A helical binder at this site has to cover a chemically mixed surface, where aliphatic and aromatic side chains lie among charged groups and exposed backbone. Burying the greasy parts is favorable, but any polar group covered along with them gives up its water and needs a new partner. The target is a (2Fe-2S)-binding protein from the Terrabacteria group, possibly a single domain of it, and the binder is a 64-residue minibinder.

Target sequence: MPGQPQEYHVGHISEFPANSHKVVKVAGRSIGIFHIKGQWYGLPNICPHQLGPLCEARELTGTIVATKETNWQRQWAYEGEVVRCPWHGLEFHVPTGQCLALPGIRLRCYKVIIDGEQVRVRL

Starting binder sequence: QDWDEIIARALLVMKGRLPATKDNLREAIRIFDAFLLNAPPDLRRKYVFQVQFYSRVARERLAQ

Predicted complex (target, then binder):
Amino acid sequence: MPGQPQEYHVGHISEFPANSHKVVKVAGRSIGIFHIKGQWYGLPNICPHQLGPLCEARELTGTIVATKETNWQRQWAYEGEVVRCPWHGLEFHVPTGQCLALPGIRLRCYKVIIDGEQVRVRL
Amino acid sequence: QDWDEIIARALLVMKGRLPATKDNLREAIRIFDAFLLNAPPDLRRKYVFQVQFYSRVARERLAQ
Repeated sequence: MPGQPQEYHVGHISEFPANSHKVVKVAGRSIGIFHIKGQWYGLPNICPHQLGPLCEARELTGTIVATKETNWQRQWAYEGEVVRCPWHGLEFHVPTGQCLALPGIRLRCYKVIIDGEQVRVRL
Repeated sequence: QDWDEIIARALLVMKGRLPATKDNLREAIRIFDAFLLNAPPDLRRKYVFQVQFYSRVARERLAQ
């Protein structure tokens, strides 16, 4: 571990309404803080493809899937849990950091901690 | 590269106009991955969501 604290205050809980996300700058890094479906997630605001500002997407979405389990019928999935890079449209599942189309690409996830009314992130 | 022609062939496999053999599925995945990583912005905007969807479907079918 570096000699600096691992957890950083990023704001008051009221700054992060339910089903929203916000980019914060902490310890020299641009981090997306996501408050979705009662859970909190932190992702780097850098799409690994060409470094686009991933978490500056205005809205979260879902995506269309078709699997053996859906009898190859198109179904809408992951509603409210997908961020699309504004530059090139690559889709990432926010809870896991997984690029949905490229299995070898996964974002580093940062733990978001709610401490009373404080939102903190562990880098 | 002529991404329209390359993508069209892979899409024919995914849309059932060419056989979905394991070899064809592997080739479609290779083409779709290359597209997602390397295609010019104009063509990426045209195909990016379709290619992402079919890349996932091809992988699901190949795993069967």

Nothing here is measured in the laboratory: every structure is modelled, and every effect is judged from the computed interface. Each mutant is built on, and compared with, the best design up to that point, called the template. At the start, the binder's helix 3 runs across the target's strands and loops from H88 to W72, while helix 2 lies against target L102.

D33E is flagged as probably indistinguishable from the template in affinity. Binder D33, in helix 2, rests against target L102, and glutamate does the same. The extra methylene preserves the charge and finds no new partner, so the template is unchanged.

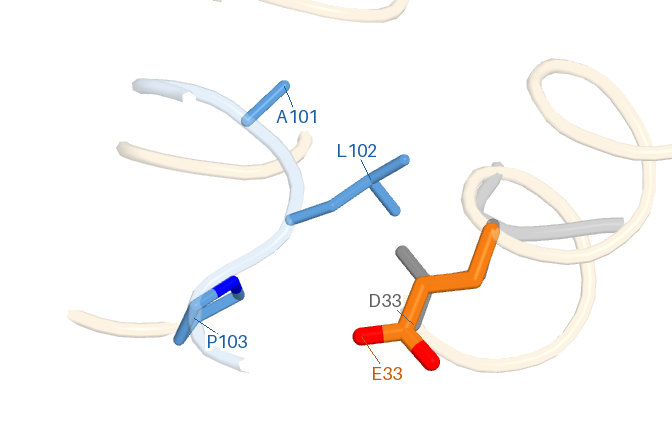
D33E near target A101, L102 and P103, with the old side chain in gray, the new one in orange and target residues in blue. Here and below, any dashes link polar atoms that lie close in one sampled model; the text follows the consensus of the predictions, so the two can differ.

After F49S, F53V and R59L, all in helix 3, predicted affinity is far lower. In the template, F49 lies against target R84, F53 covers target I64, V65, A66 and R74, and R59 hydrogen-bonds to the backbone of target A101 while touching P103. The mutant cannot be placed reliably on the target. Removing aromatic surface and a hydrogen-bond donor together is a plausible cause, but the individual costs cannot be separated. None of the substitutions is kept.

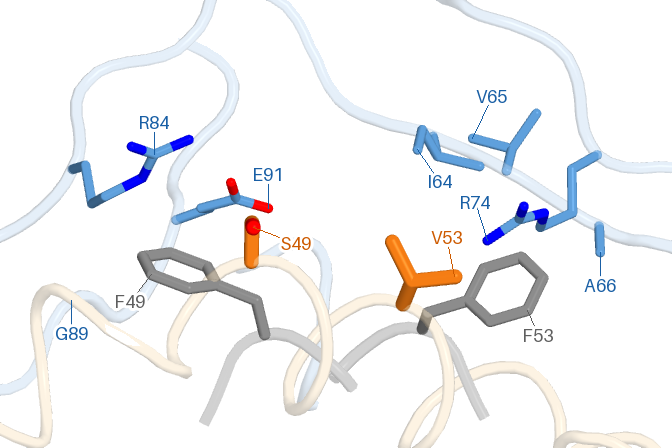
F53V and F49S with target I64, V65, A66, R74, R84, G89 and E91.

The effect of L36Q, Q52N and R56N is to lower predicted affinity sharply. Binder L36, in helix 2, normally meets target L90 and L102. In helix 3, Q52 hydrogen-bonds to the backbone of target G89 and E91, and R56 forms a salt bridge with E91 and hydrogen bonds to T63 and the I64 backbone. No dependable complex emerges for the mutant. Asparagine may be too short for either polar role, and glutamine is a poor match for a leucine patch. The set is discarded.

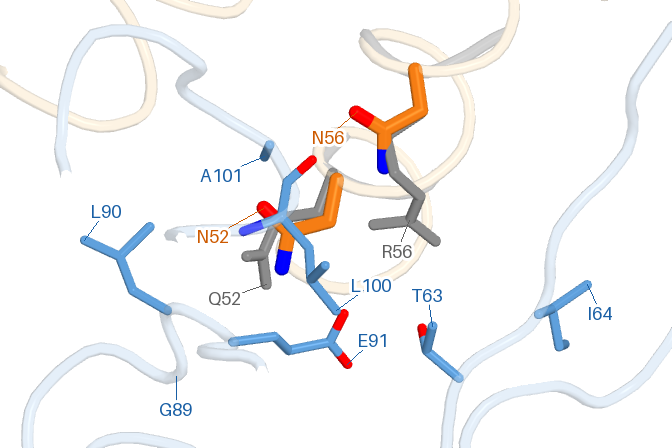
Q52N and R56N, laid onto the template's pose, with target T63, I64, G89, L90, E91, L100 and A101.

R61M pushes predicted binding upward. Binder position 61, near the end of helix 3, lies against target W72 both before and after, so the gain does not come from a new partner. Methionine probably suits the indole ring because it offers a flexible, polarizable surface with no charge to desolvate. This mutant becomes the template.

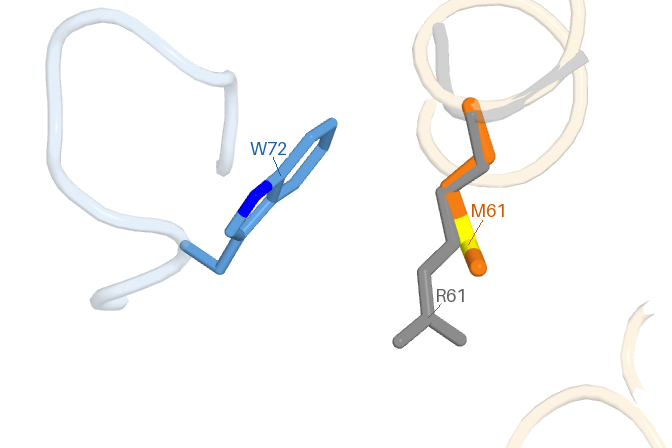
R61M beside target W72.

Q52L is flagged as probably much looser than the template. Binder Q52 fits among target L90, E91 and A101 while its amide bonds to the backbone of G89 and E91. Leucine has similar bulk but cannot make hydrogen bonds through its side chain, and the mutant has no credible bound position. This suggests that the backbone groups need a polar partner, despite their partly hydrophobic surroundings. Glutamine stays.

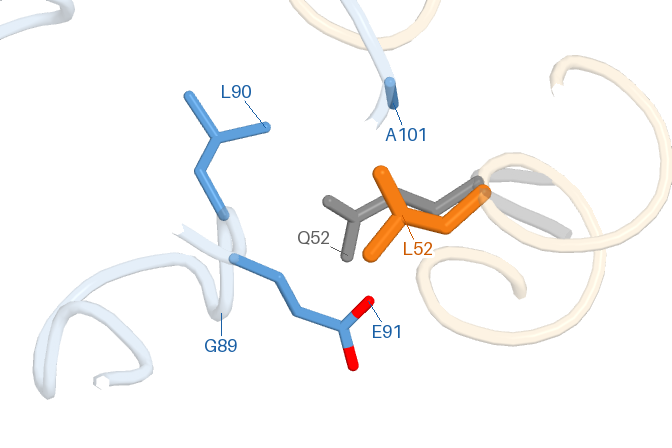
Q52L, laid onto the template's pose, with target G89, L90, E91 and A101.

After P41S, F49E and V57I, computed affinity is far lower. Several changes along helix 3 look favorable: S41 hydrogen-bonds to target H88, which proline only grazed, I57 sits more fully against target A66, and binder R45 gains a bond to the backbone of target W87. However, F49 covers target R84, G89 and E91 in this template, whereas E49 only brushes R84, and binder S55 loses its bond to the target A101 backbone. Exchanging the ring for a carboxylate near E91 may outweigh the gains, although it is not tested alone. The mutant is dropped.

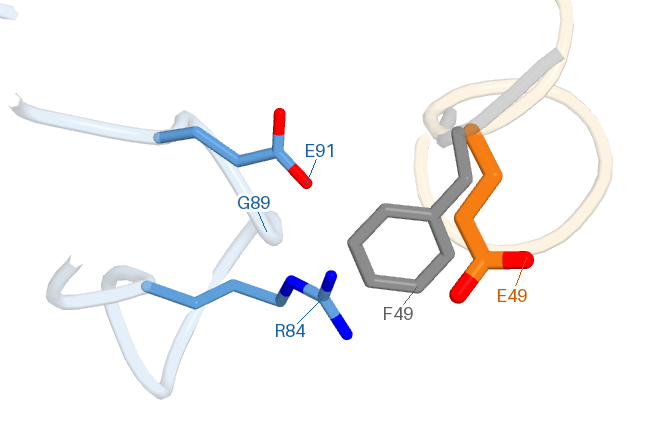
F49E with target R84, G89 and E91.

The effect of S55Y is a large fall in predicted affinity. Binder S55, midway along helix 3, hydrogen-bonds to the backbone of target A101, and with tyrosine the binding mode becomes uncertain. Both residues have a hydroxyl, but tyrosine holds it much farther from the helix, on a ring that probably cannot fit so close to the target loop. Serine is retained.

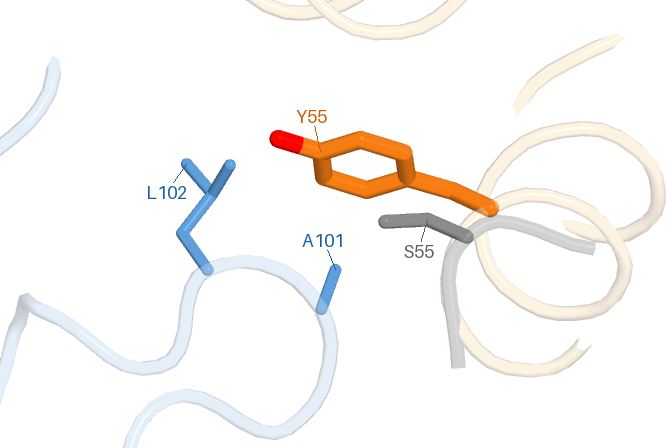
S55Y with target A101 and L102.

E60L moves predicted binding essentially nowhere. Binder E60, in helix 3, contacts target T67 and W72 and lies near the like charge of target E69. Leucine keeps the contacts and removes that charge. Elsewhere, binder V57 reaches W72 while binder L37 leaves target L102. These changes may cancel, or the repulsion may be weak to begin with. The template keeps E60.

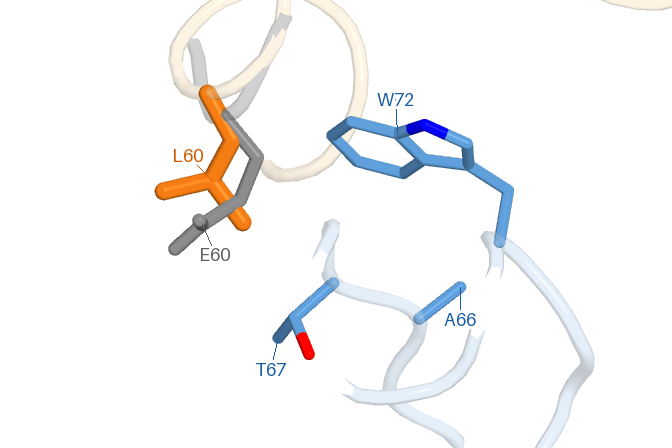
E60L with target A66, T67 and W72.

Q52Y is flagged as probably far weaker in binding than the template. As with leucine, no reliable complex is obtained. Tyrosine can form hydrogen bonds, but its rigid ring is unlikely to reproduce the way the glutamine amide meets the backbone of target G89 and E91. The position appears to need a particular length and geometry as well as polarity, and Q52 stays.

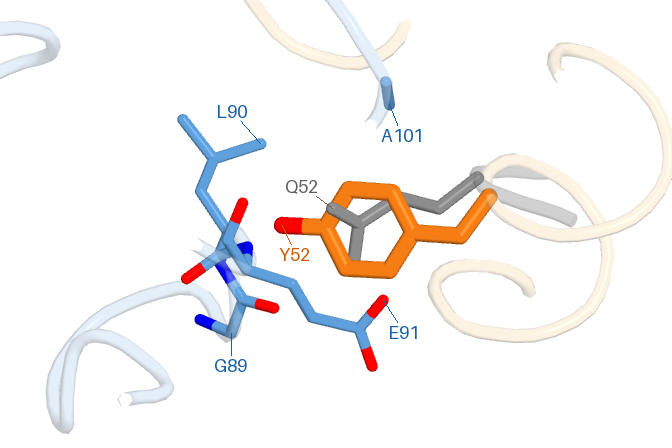
Q52Y, laid onto the template's pose, with target G89, L90, E91 and A101.

After R9A, R44K and F49S, expected affinity is much lower. Binder R9, in helix 1, has no persistent target contact, R44 lies against target H88, and F49 spans target R84, G89 and E91. The mutant does not settle into a trustworthy pose. Loss of the F49 ring is again a suspect, but the lysine or an effect of R9A on the fold could contribute. All are rejected.

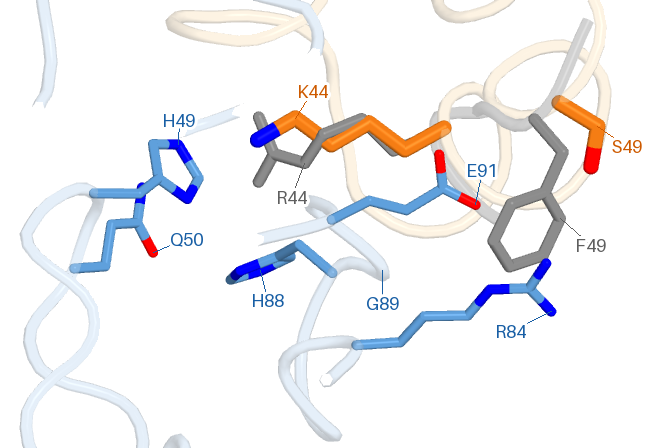
F49S and R44K, laid onto the template's pose, with target H49, Q50, R84, H88, G89 and E91.

The effect of L36G, P41R and R44H is to reduce predicted affinity severely. In the template, L36 fills space against target L90 and L102, while P41 and R44 sit by target H88, the proline only marginally. The mutant's placement is too uncertain to give contacts. Glycine removes the leucine side chain and tends to destabilize helices, which could be enough, but the other substitutions are not excluded. The template stands.

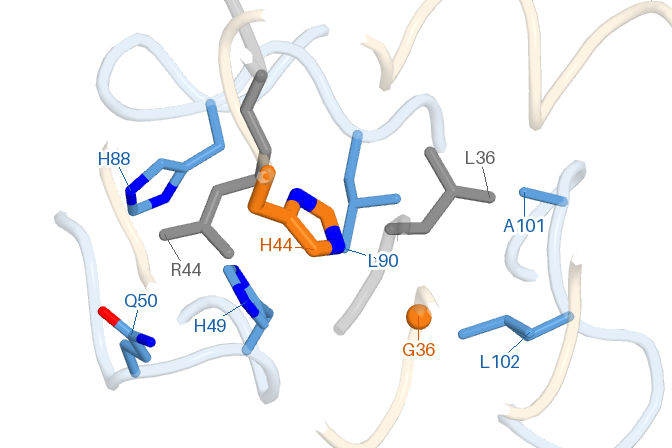
R44H and L36G with target H49, Q50, H88, L90, A101 and L102.

F53M pushes predicted binding downward. Methionine still reaches target I64 and R74 but gives up V65 and A66, and a new contact between binder R56 and target T63 does not compensate. A broad, flat ring apparently covers this stretch of strand and loop better than a narrow, flexible chain. F53 is kept.

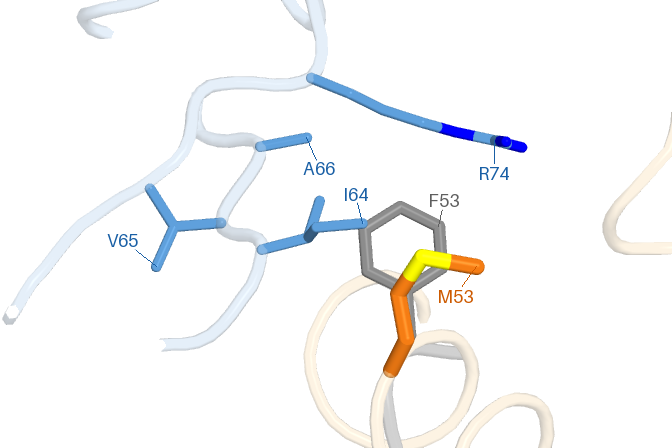
F53M with target I64, V65, A66 and R74.

The combination of D33E, V48T and F53Y is flagged as probably much looser than the template. Binder E33 still meets target L102, T48 lies more closely against target G89 than valine did, and Y53 keeps the partners of phenylalanine. Binder F49, however, loses target R84 and G89. Because D33E was neutral alone, suspicion falls on the added hydroxyls, which may be costly to bury or may displace F49. The mutant is not carried forward.

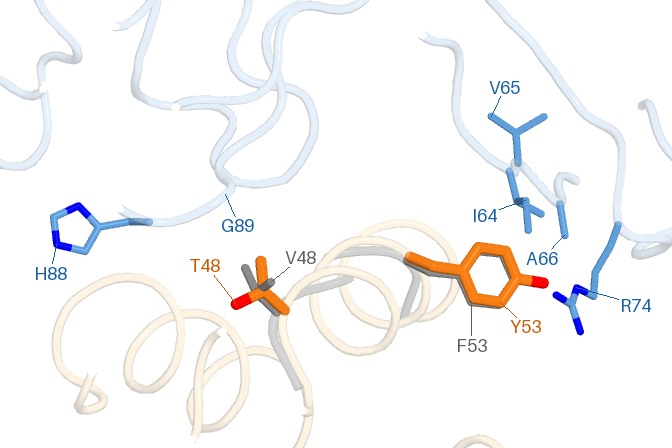
F53Y and V48T with target I64, V65, A66, R74, H88 and G89.

After Q64W, predicted affinity is lower. The binder's C-terminal residue lies against target K68 and W72 whether it is glutamine or tryptophan, so the contacts do not explain the decline. A larger aromatic surface brings no computed benefit here, and Q64 remains.

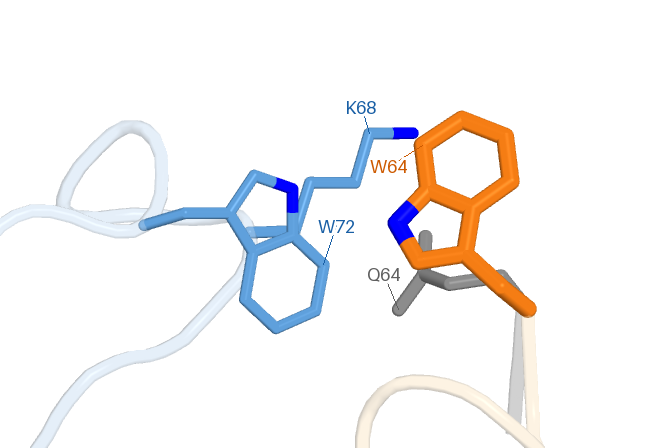
Q64W with target K68 and W72.

The effect of S55Q is a steep drop in modelled affinity. Glutamine could in principle replace the serine's hydrogen bond to the backbone of target A101, yet no convincing bound arrangement is found. Together with the tyrosine result, this suggests that binder position 55 has room only for a small side chain. Serine again stays.

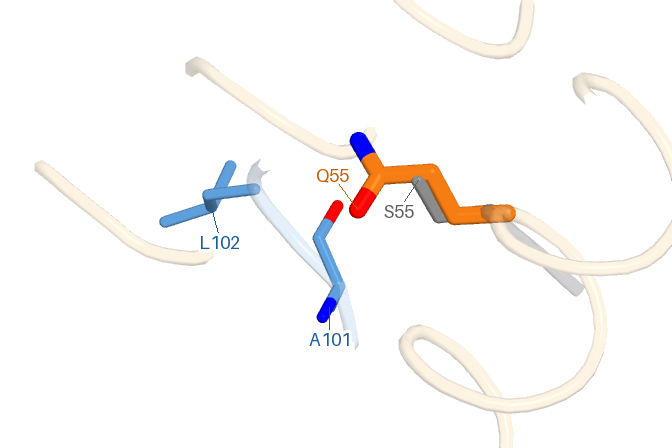
S55Q, laid onto the template's pose, with target A101 and L102.

R44Y pushes predicted binding upward. In this template, binder R44 rests against target H88 alone, whereas tyrosine contacts both H49 and H88, and binder P41 also closes on H88. Helix 2 gives up the contact of L36 with target L90 and the backbone hydrogen bond from L37 to target H49. A large, neutral ring against the histidines seems to be worth more than those losses. The earlier histidine at position 44 was smaller and came with other substitutions, so it is not a clean comparison. This mutant becomes the template.

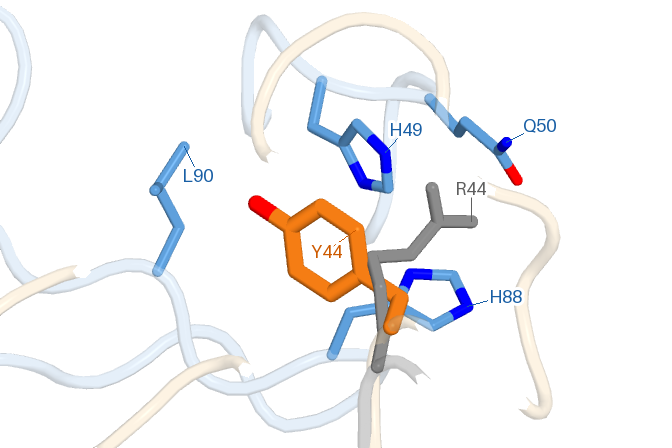
R44Y with target H49, Q50, H88 and L90.

D33E, now in the Y44 background, is flagged as probably no different from the template in affinity. Glutamate again keeps the contact with target L102. Binder P41 slips away from target H88 at no evident cost, suggesting that this contact is minor. The template is unchanged.

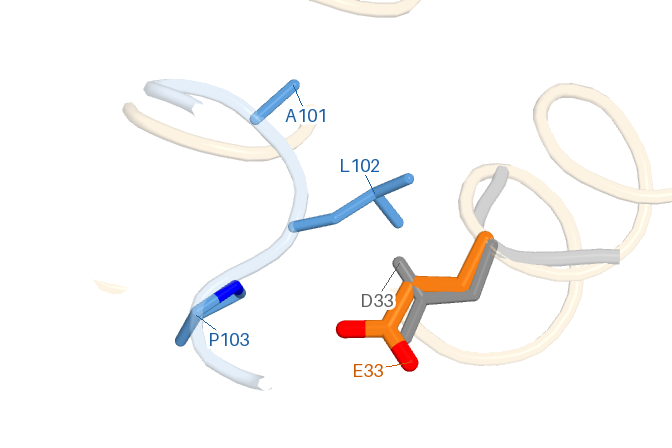
D33E in the Y44 background, with target A101, L102 and P103.

After R45N, F49Y and E60R, computed affinity is lower. Binder position 45 has no lasting contact in either form, Y49 adds target G89 to the contact with R84, and R60 stays against target T67 and W72 while removing the like-charge pairing with E69. Binder L36 gains a backbone hydrogen bond to target H49, and V57 reaches W72. Against this, binder Q64 loses target K68 and W72, and P41 loses H88. Arginine may disturb the binder's C-terminal end, but no substitution is isolated, and the set is dropped.

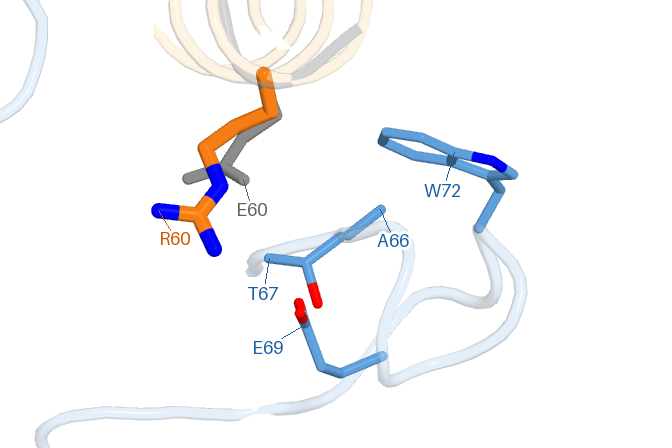
E60R with target A66, T67, E69 and W72.

The effect of D4E, D33E and Q50P is to raise predicted affinity. Binder positions 4, in helix 1, and 50, in helix 3, have no consistent target contact before or after. E33 stays against target L102, and binder P41 loses target H88, so the contacts do not account for the gain. Since D33E alone is neutral on this template, D4E, Q50P or the combination is the likely source. Proline could alter the course of helix 3, but that is conjecture. All three substitutions are kept.

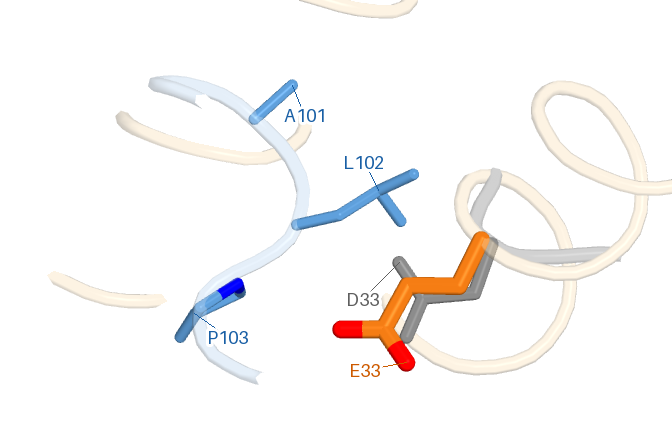
D33E in the triple mutant, with target A101, L102 and P103.

This mutant is the best design overall. It carries D4E, D33E, R44Y, Q50P and R61M, has a confidently modelled interface, and is predicted to bind far better than the starting design.

Final binder sequence: QDWEEIIARALLVMKGRLPATKDNLREAIRIFEAFLLNAPPDLYRKYVFPVQFYSRVAREMLAQ

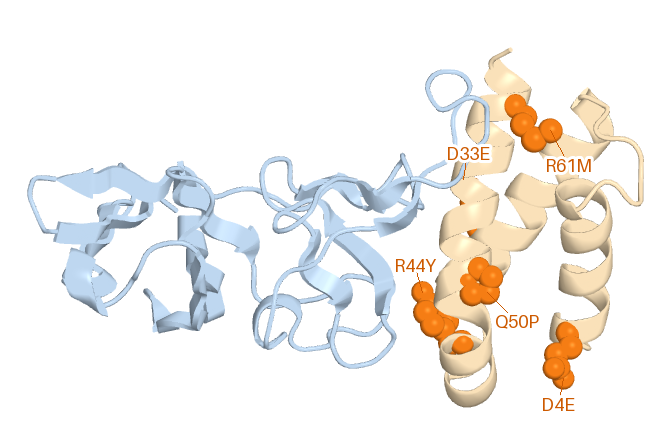
The final complex, with the target in pale blue, the binder in pale orange and side chains that differ from the start as orange spheres.

The predictions favor a binder whose helix 3 presents a precisely fitted polar center with hydrophobic and aromatic residues on either side. At the center, they favor glutamine at binder position 52 for the backbone of target G89 and E91, and a small serine at 55 for the backbone of A101. Binder R56, paired with target E91, T63 and I64, and Y54, bonded to target R74, complete this network, though neither is varied alone.

Around it, the predictions favor phenylalanine at binder position 53 over target I64, V65, A66 and R74, tyrosine at 44 against target H49 and H88, and methionine at 61 against target W72. Binder F49 near target R84 and L36 against target L102 also appear worth keeping, on evidence from combined substitutions only. Position 33 accepts either acidic residue, and position 60 accepts glutamate or leucine.

The predictions disfavor replacing the amide at binder position 52 with a hydrophobic or aromatic group, enlarging 55, exchanging the ring at 53 for a flexible chain, and placing tryptophan at 64. Extra hydrogen bonds at the periphery are not expected to rescue a design that gives up contacts nearer the center.